# Reshaping a nanobody against ribosomal protein bL21

The starting design is a 122-residue nanobody that sits against the strands and an adjoining loop of bL21, a large ribosomal subunit protein from Neorickettsia. All structures and effects on binding here are computed, not measured.

Target: MLAVVEQGSKQYLVRKGQVISVEKISAEPGKEVEISCVKCVLDEEARPHFGVGTVKAKVLAQERGEKLVIFKKRRRKNSRRRNGHRQYVTILRVTDVTL

Starting nanobody: QVQLQESGGGLVQAGGSLRLSCAASGTISDFTLMGWYRQAPGKEREFVATIILPVFTGYADSVKGRFTISRDNAKNTVYLQMNSLKPEDTAVYYCAVRDLAEPSPNEDDFYWGQGTQVTVSS

Folding the sequences together gives this model.
């Protein structure tokens, strides 16, 4: 099965075992979460089912997102101090897609 | 708004092959489901094949092993290769597309082509 999910204003086309990077979810690595916005689930015949289905994922990591900004503005040394402009992302592995 | 242009239909002998094409204009994305349906005279429109991503496809049991759906994202085109055609495959074939990321109140709310006639003679 395949699912279209939405997290943090972005959509993802996912299946069991797939790893995605989404806007931060408050959960510790190792925890399983249910993705709240499931737009569609495609069955084994690739037929869409709207408004039904469940997608579960395991949190693999909480990481800082990549920020692609103007290179010449990187004068401040970023040794250990976090910059407030980076967004955290949550790395998920999809564990289950069911109707 | 999506406009669909179908081609490749025609008359063919049983056991023959045809390749249908459907070119989509407008916005096509990785969330766009593309497929083929058919309608024989006096029957309801029935599912034939569907594709999203290059490797996620579905087929009706009646066409498995004979028909192959494929997609060329650079051309926004979906194809149906039909081999080992039977008289029972005679129908109008419709291209259908839908963006799965868009909200919809109706599960069968697709953009449809005008259809292309496939006739398989014995």

Numbering runs sequentially along each chain, without an antibody scheme, and residues are the binder's unless marked as the target's.

In CDR1, Phe31 rests on target Val4, Gln11, Tyr12 and Leu13. In CDR2, Phe56 covers target Met1, Leu2, Leu42 and Ala46. CDR3 gathers around target Phe50, with Leu100 also reaching target Val4 and Cys40. Each variant is compared with the baseline, the best design so far.

## Phenylalanine 56 to tyrosine, threonine 57 to aspartate

Problem: Should this pair be considered a gain-of-binding variant?

Solution: Yes, it is predicted to gain binding, and it becomes the baseline. Tyr56 keeps the packing on target Leu2, Leu42 and Ala46 and adds a hydrogen bond to the backbone of target Asp43. Asp57, like the threonine, only grazes the target. The new hydroxyl may help, but neither substitution is tested alone.

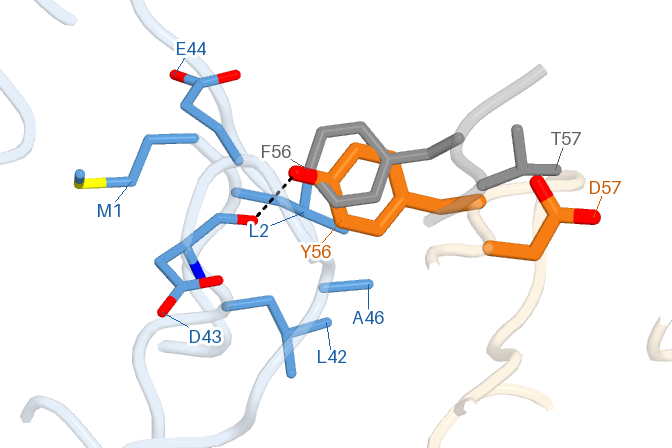
Phenylalanine 56 to tyrosine and threonine 57 to aspartate near target Leu2, Leu42 and Asp43, with old side chains gray, new ones orange and target residues blue. These views use one predicted model apiece and draw its polar contacts as dashes; the text counts only contacts that most of the models share.

## Aspartate 109 to serine

Problem: True or false: with serine here, the binder no longer binds as well as the baseline.

Solution: False; predicted binding is about equal, and the baseline stays. Asp109 in CDR3 leans on target Phe50, which the smaller serine hardly reaches. That contact seems dispensable.

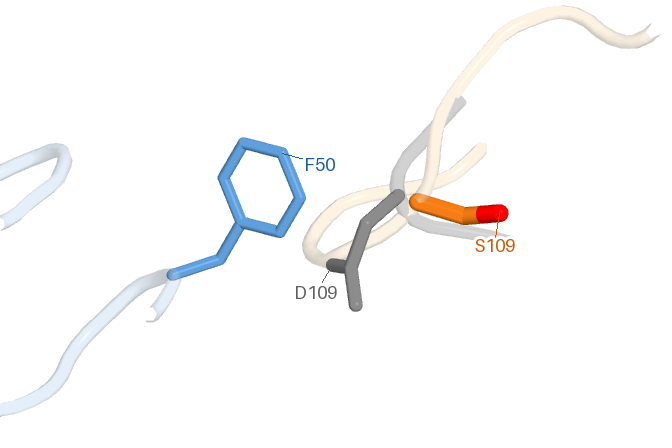
Aspartate 109 to serine beside target Phe50.

## Proline 54 to glutamate, tyrosine 56 to phenylalanine

Problem: Could these substitutions cost the binder some grip?

Solution: No, the modelled grip stays about as before, and neither is kept. Position 54 makes no lasting contact either way. Phe56 gives up the hydrogen bond to target Asp43 but still covers target Leu2 and Leu42, so that bond appears optional here.

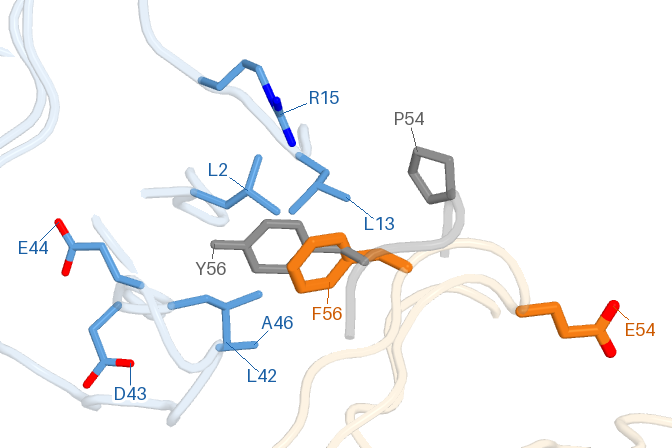
Proline 54 to glutamate and tyrosine 56 to phenylalanine, with target Leu2, Leu42 and Asp43.

## Tyrosine 56 to methionine

Problem: Does this substitution make a gain-of-binding variant?

Solution: No, it is predicted to lose binding, so Tyr56 stays. Methionine reaches the same hydrophobic target residues but loses the hydrogen bond to target Asp43. Since phenylalanine can do without that bond, a flat ring probably suits this patch better than a flexible chain.

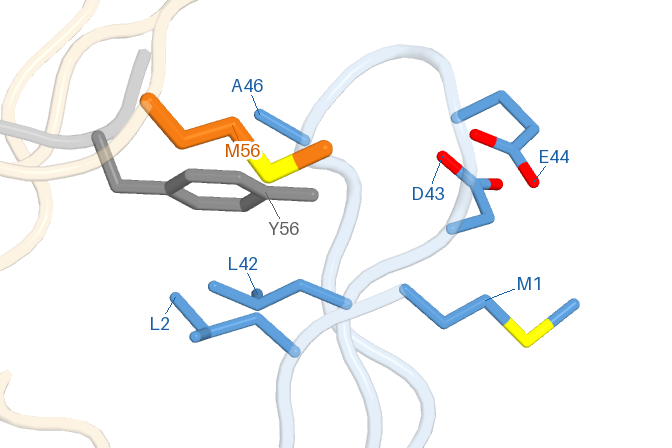
Tyrosine 56 to methionine among target Leu2, Leu42, Asp43 and Ala46.

## Tyrosine 56 to phenylalanine, alanine 101 to valine

Problem: True or false: this variant binds less well than the baseline.

Solution: False; it is expected to bind about as well, and the baseline holds. Phe56 trades the hydrogen bond for contact with target Met1. In CDR3, Val101 rests on target Gln11 just as alanine does.

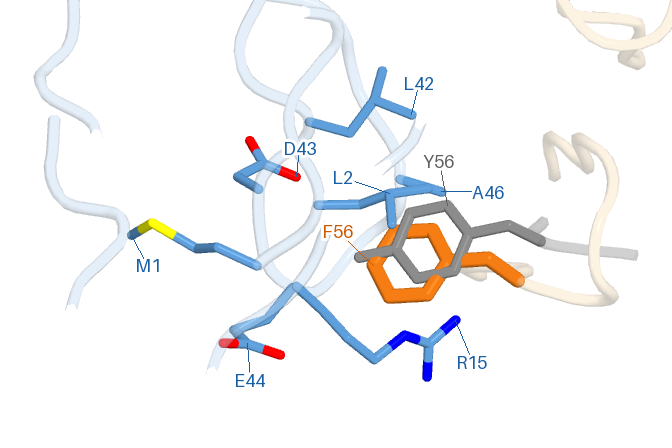
Tyrosine 56 to phenylalanine near target Met1, Leu2 and Leu42.

## Glycine 58 to methionine, tyrosine 59 to asparagine

Problem: Could this CDR2 pair weaken the binder's hold?

Solution: Yes, the predicted hold loosens, and the pair is dropped. Met58 presses on target Ala46, which glycine only skims, while position 59 loses its backbone-to-backbone hydrogen bond with target Glu45. Thr50 and Tyr56 also lose bonds to this stretch, suggesting a disturbed fit that either substitution could cause.

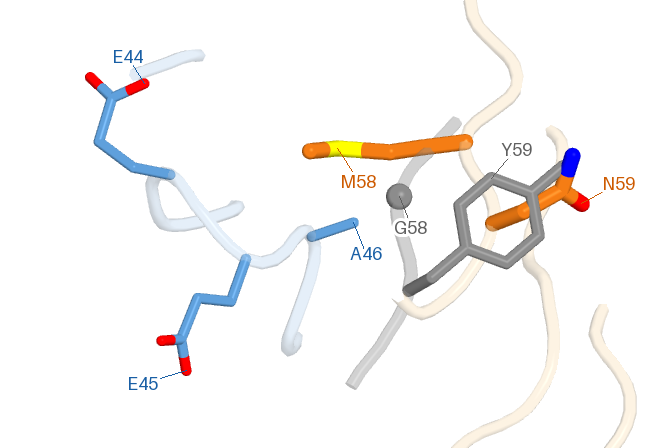
Glycine 58 to methionine and tyrosine 59 to asparagine beside target Glu44, Glu45 and Ala46.

## Glycine 58 to asparagine, leucine 100 to isoleucine

Problem: Should this count as a gain-of-binding variant?

Solution: No, predicted binding falls sharply, and the baseline stays. Asn58 gains a hydrogen bond to the backbone of target Glu44, but the binder shifts position. Ile100 touches target Val4 and Leu42, losing leucine's contacts with target Lys39, Cys40 and Phe50. Both variants that replace Gly58 suffer, hinting that there is little room there, though neither isolates it.

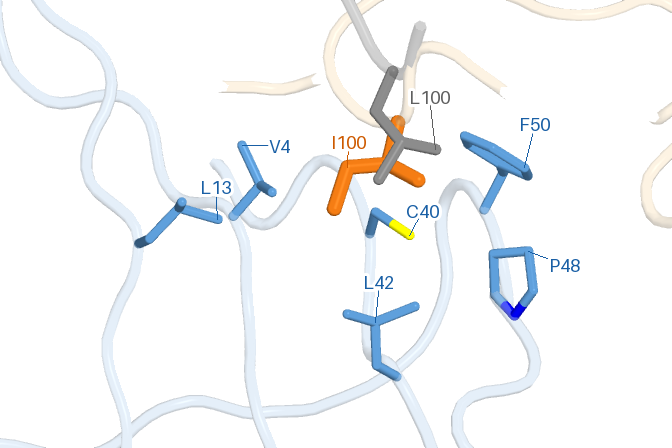
Leucine 100 to isoleucine near target Val4, Cys40, Leu42 and Phe50, with the old binder laid onto the new pose.

## Aspartate 57 to serine, aspartate 109 to tyrosine

Problem: True or false: with these substitutions, the binder falls behind the baseline.

Solution: False; computed binding is much the same, and neither is adopted. Position 57 still only brushes target Ala46. Tyr109 meets target Phe50 as aspartate does, with no evident benefit from its ring.

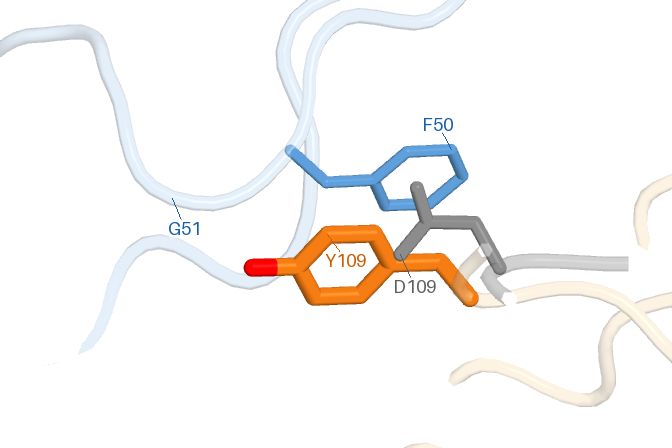
Aspartate 109 to tyrosine beside target Phe50 and Gly51.

## Tyrosine 56 to phenylalanine, glutamate 102 to serine

Problem: Could this combination cost some grip?

Solution: Yes, the modelled grip loosens, so it is set aside. Phe56 again lacks the bond to target Asp43, and position 102 in CDR3 remains at the fringe of target Lys39. Leu100 loses its backbone hydrogen bond to that lysine. As Phe56 is tolerated in other pairings, removing a negative charge near the lysine may contribute.

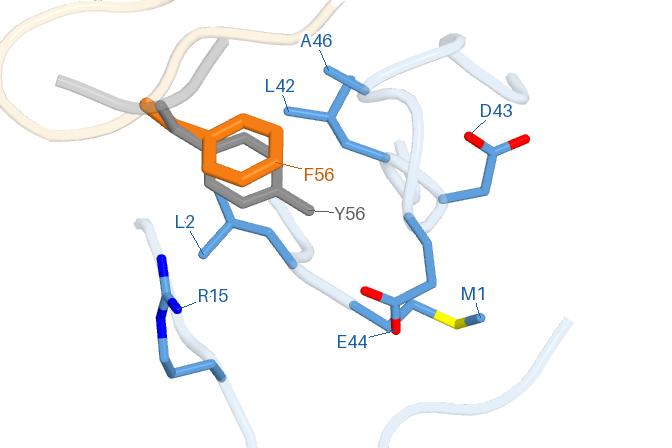
Tyrosine 56 to phenylalanine near target Leu2, Leu42, Asp43 and Ala46.

## Proline 54 to aspartate, tyrosine 59 to methionine

Problem: Is this a gain-of-binding variant?

Solution: Yes, predicted binding improves, and both substitutions enter the baseline. Asp54, like proline, has no stable contact, and Met59 preserves the backbone pairing with target Glu45. Tyr56 picks up target Met1, but the contacts do little to explain the gain.

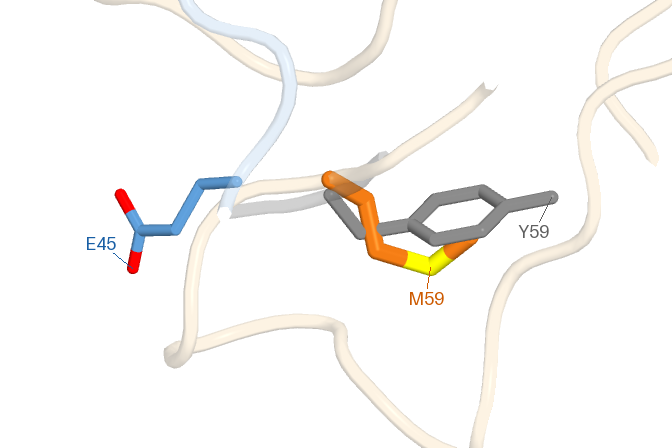
Tyrosine 59 to methionine beside target Glu45.

## Isoleucine 52 to valine, methionine 59 to tyrosine

Problem: True or false: this variant no longer matches the baseline's binding.

Solution: True, it is predicted to bind less well and is not kept. In CDR2, Ile52 lies against target Leu13, whereas the shorter valine merely grazes target Leu42. Tyr59 keeps the backbone pairing, but Tyr56 loses contacts with target Met1 and Asp43. Either reduced packing or the reversion could be responsible.

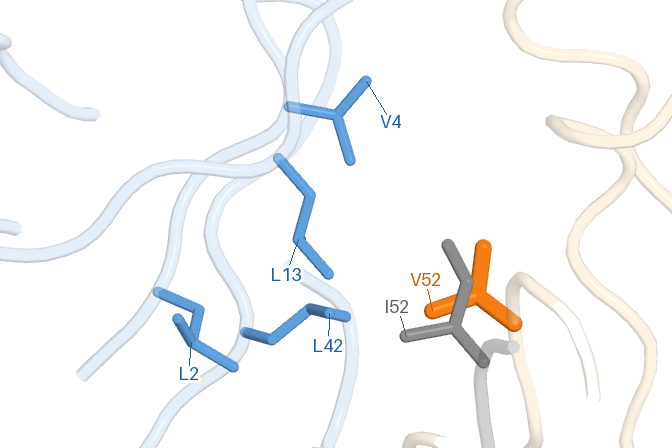
Isoleucine 52 to valine near target Leu13 and Leu42.

## Leucine 53 to asparagine

Problem: Could asparagine here loosen the grip?

Solution: No, the computed grip is about the same, and Leu53 stays. Both side chains touch target Leu13, so this CDR2 position apparently need not be hydrophobic.

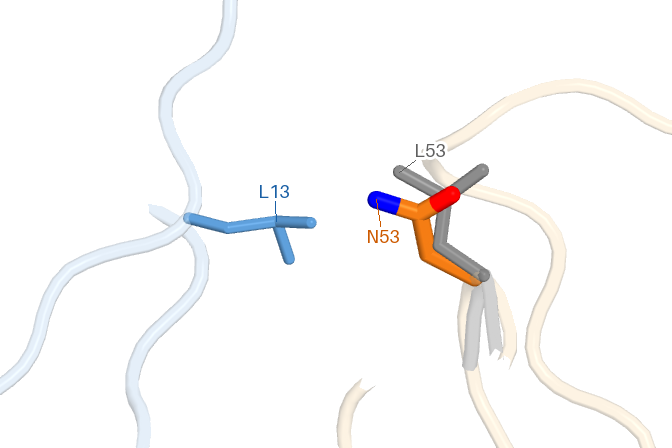
Leucine 53 to asparagine beside target Leu13.

## Leucine 100 to isoleucine, phenylalanine 110 to leucine

Problem: Should this CDR3 pair be considered a gain-of-binding variant?

Solution: No, it is predicted to be neutral, leaving the baseline unchanged. Ile100 keeps target Val4 and Cys40 but loses Phe50, while Leu110 keeps target Phe50 but loses Pro48. Isoleucine is tolerated here, which casts more suspicion on Asn58 in the earlier pairing.

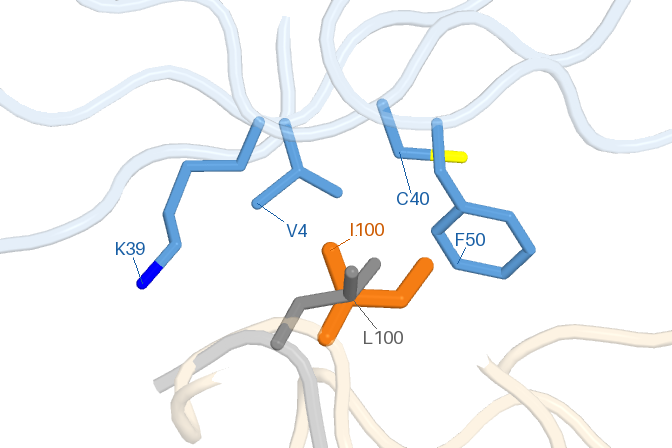
Leucine 100 to isoleucine among target Val4, Lys39, Cys40 and Phe50.

## Arginine 98 to isoleucine

Problem: True or false: with isoleucine here, the binder no longer binds as well.

Solution: False; it is predicted to bind better and becomes the baseline. Arg98 in CDR3 contacts target Phe50 but puts a positive charge near target Lys39. Isoleucine keeps the packing and probably relieves that repulsion. Backbone hydrogen bonds also rearrange: Ala101 takes over from Leu100 at target Lys39, and Val55 reaches target Arg15.

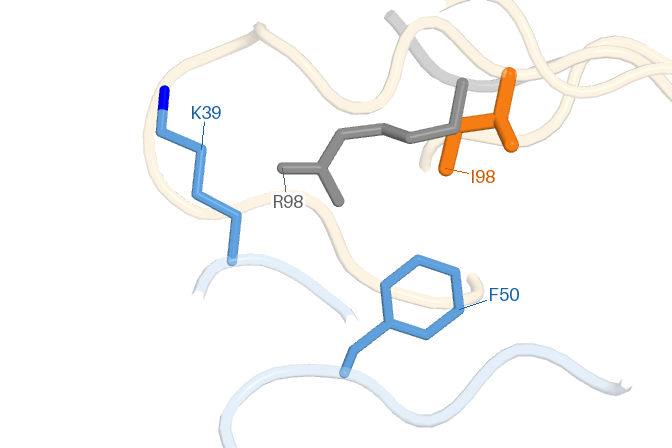
Arginine 98 to isoleucine near target Lys39 and Phe50.

## Glutamate 102 to aspartate, glutamate 107 to tyrosine

Problem: Could these changes cost the binder some of its hold?

Solution: No, the predicted hold stays about level, and the baseline stands. Asp102 retains both the negative charge and a backbone hydrogen bond to target Lys39. Tyr107 rests on target Phe50 like glutamate, another added ring with no apparent advantage.

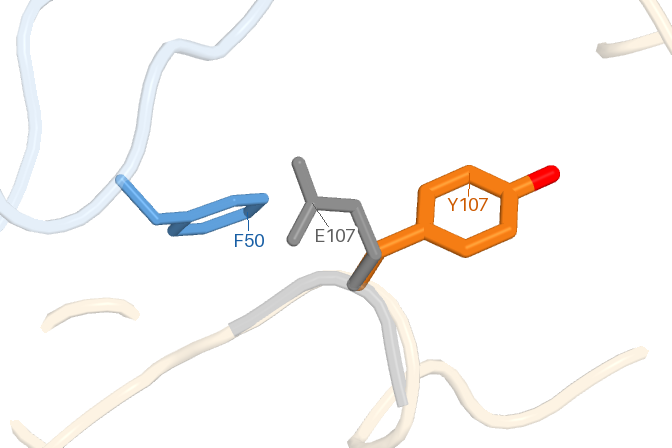
Glutamate 107 to tyrosine beside target Phe50.

## Aspartate 57 to glutamate, leucine 100 to methionine

Problem: Does this pair qualify as a gain-of-binding variant?

Solution: No, predicted binding drops steeply, and both are discarded. Glu57 remains marginal at target Ala46, and Met100 keeps leucine's packing on target Val4, Cys40 and Phe50 while adding a backbone bond to target Lys39. Tyr56 loses target Met1 and Val55 loses target Arg15, but the contacts do not clearly explain so large a fall.

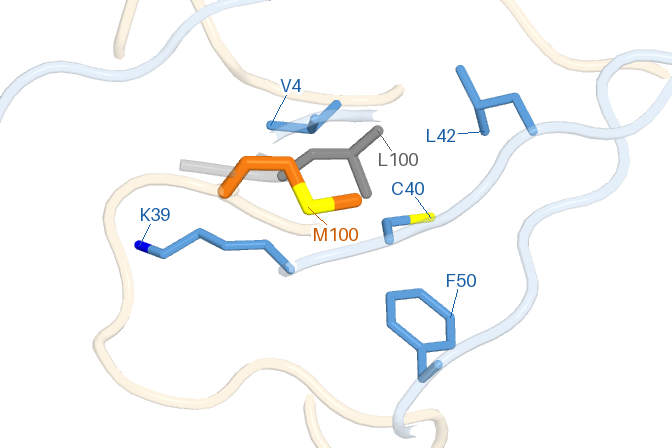
Leucine 100 to methionine among target Val4, Cys40 and Phe50.

## What this target wants

The best design carries Asp54, Tyr56, Asp57, Met59 and Ile98. It is predicted to bind far better than the start, with a confidently modelled interface.

Final nanobody: QVQLQESGGGLVQAGGSLRLSCAASGTISDFTLMGWYRQAPGKEREFVATIILDVYDGMADSVKGRFTISRDNAKNTVYLQMNSLKPEDTAVYYCAVIDLAEPSPNEDDFYWGQGTQVTVSS

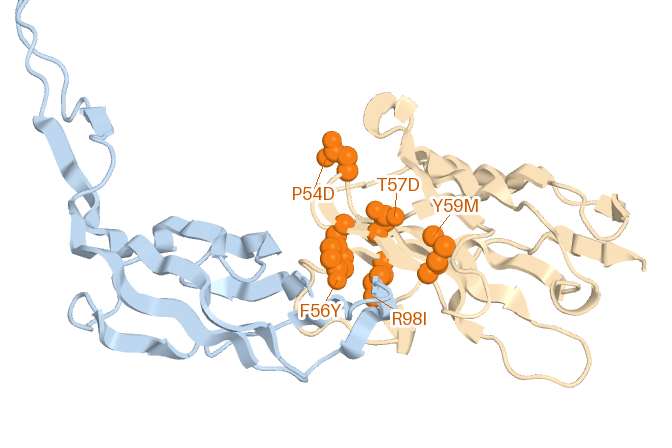
The final complex, with the target pale blue, the binder pale orange and side chains that differ from the start as orange spheres.

The predictions favor an aromatic ring at 56 over target Leu2, Leu42 and Ala46, and an uncharged, hydrophobic residue at 98 against target Phe50. Phe31 and Ile52 cover target Leu13, while Leu100 spans target Val4, Cys40 and Phe50, with isoleucine tolerated in one pairing. Backbone hydrogen bonds from 59 to target Glu45, and from 101 and 102 to target Lys39, complete the fit. Positions 53, 107 and 109 look permissive.

The predictions argue against methionine at 56 and a positive charge at 98, near target Lys39. Paired substitutions add more tentative cautions: keep Gly58, Ile52 and an acidic residue at 102, and avoid asparagine at 59 and the combination of Glu57 with Met100.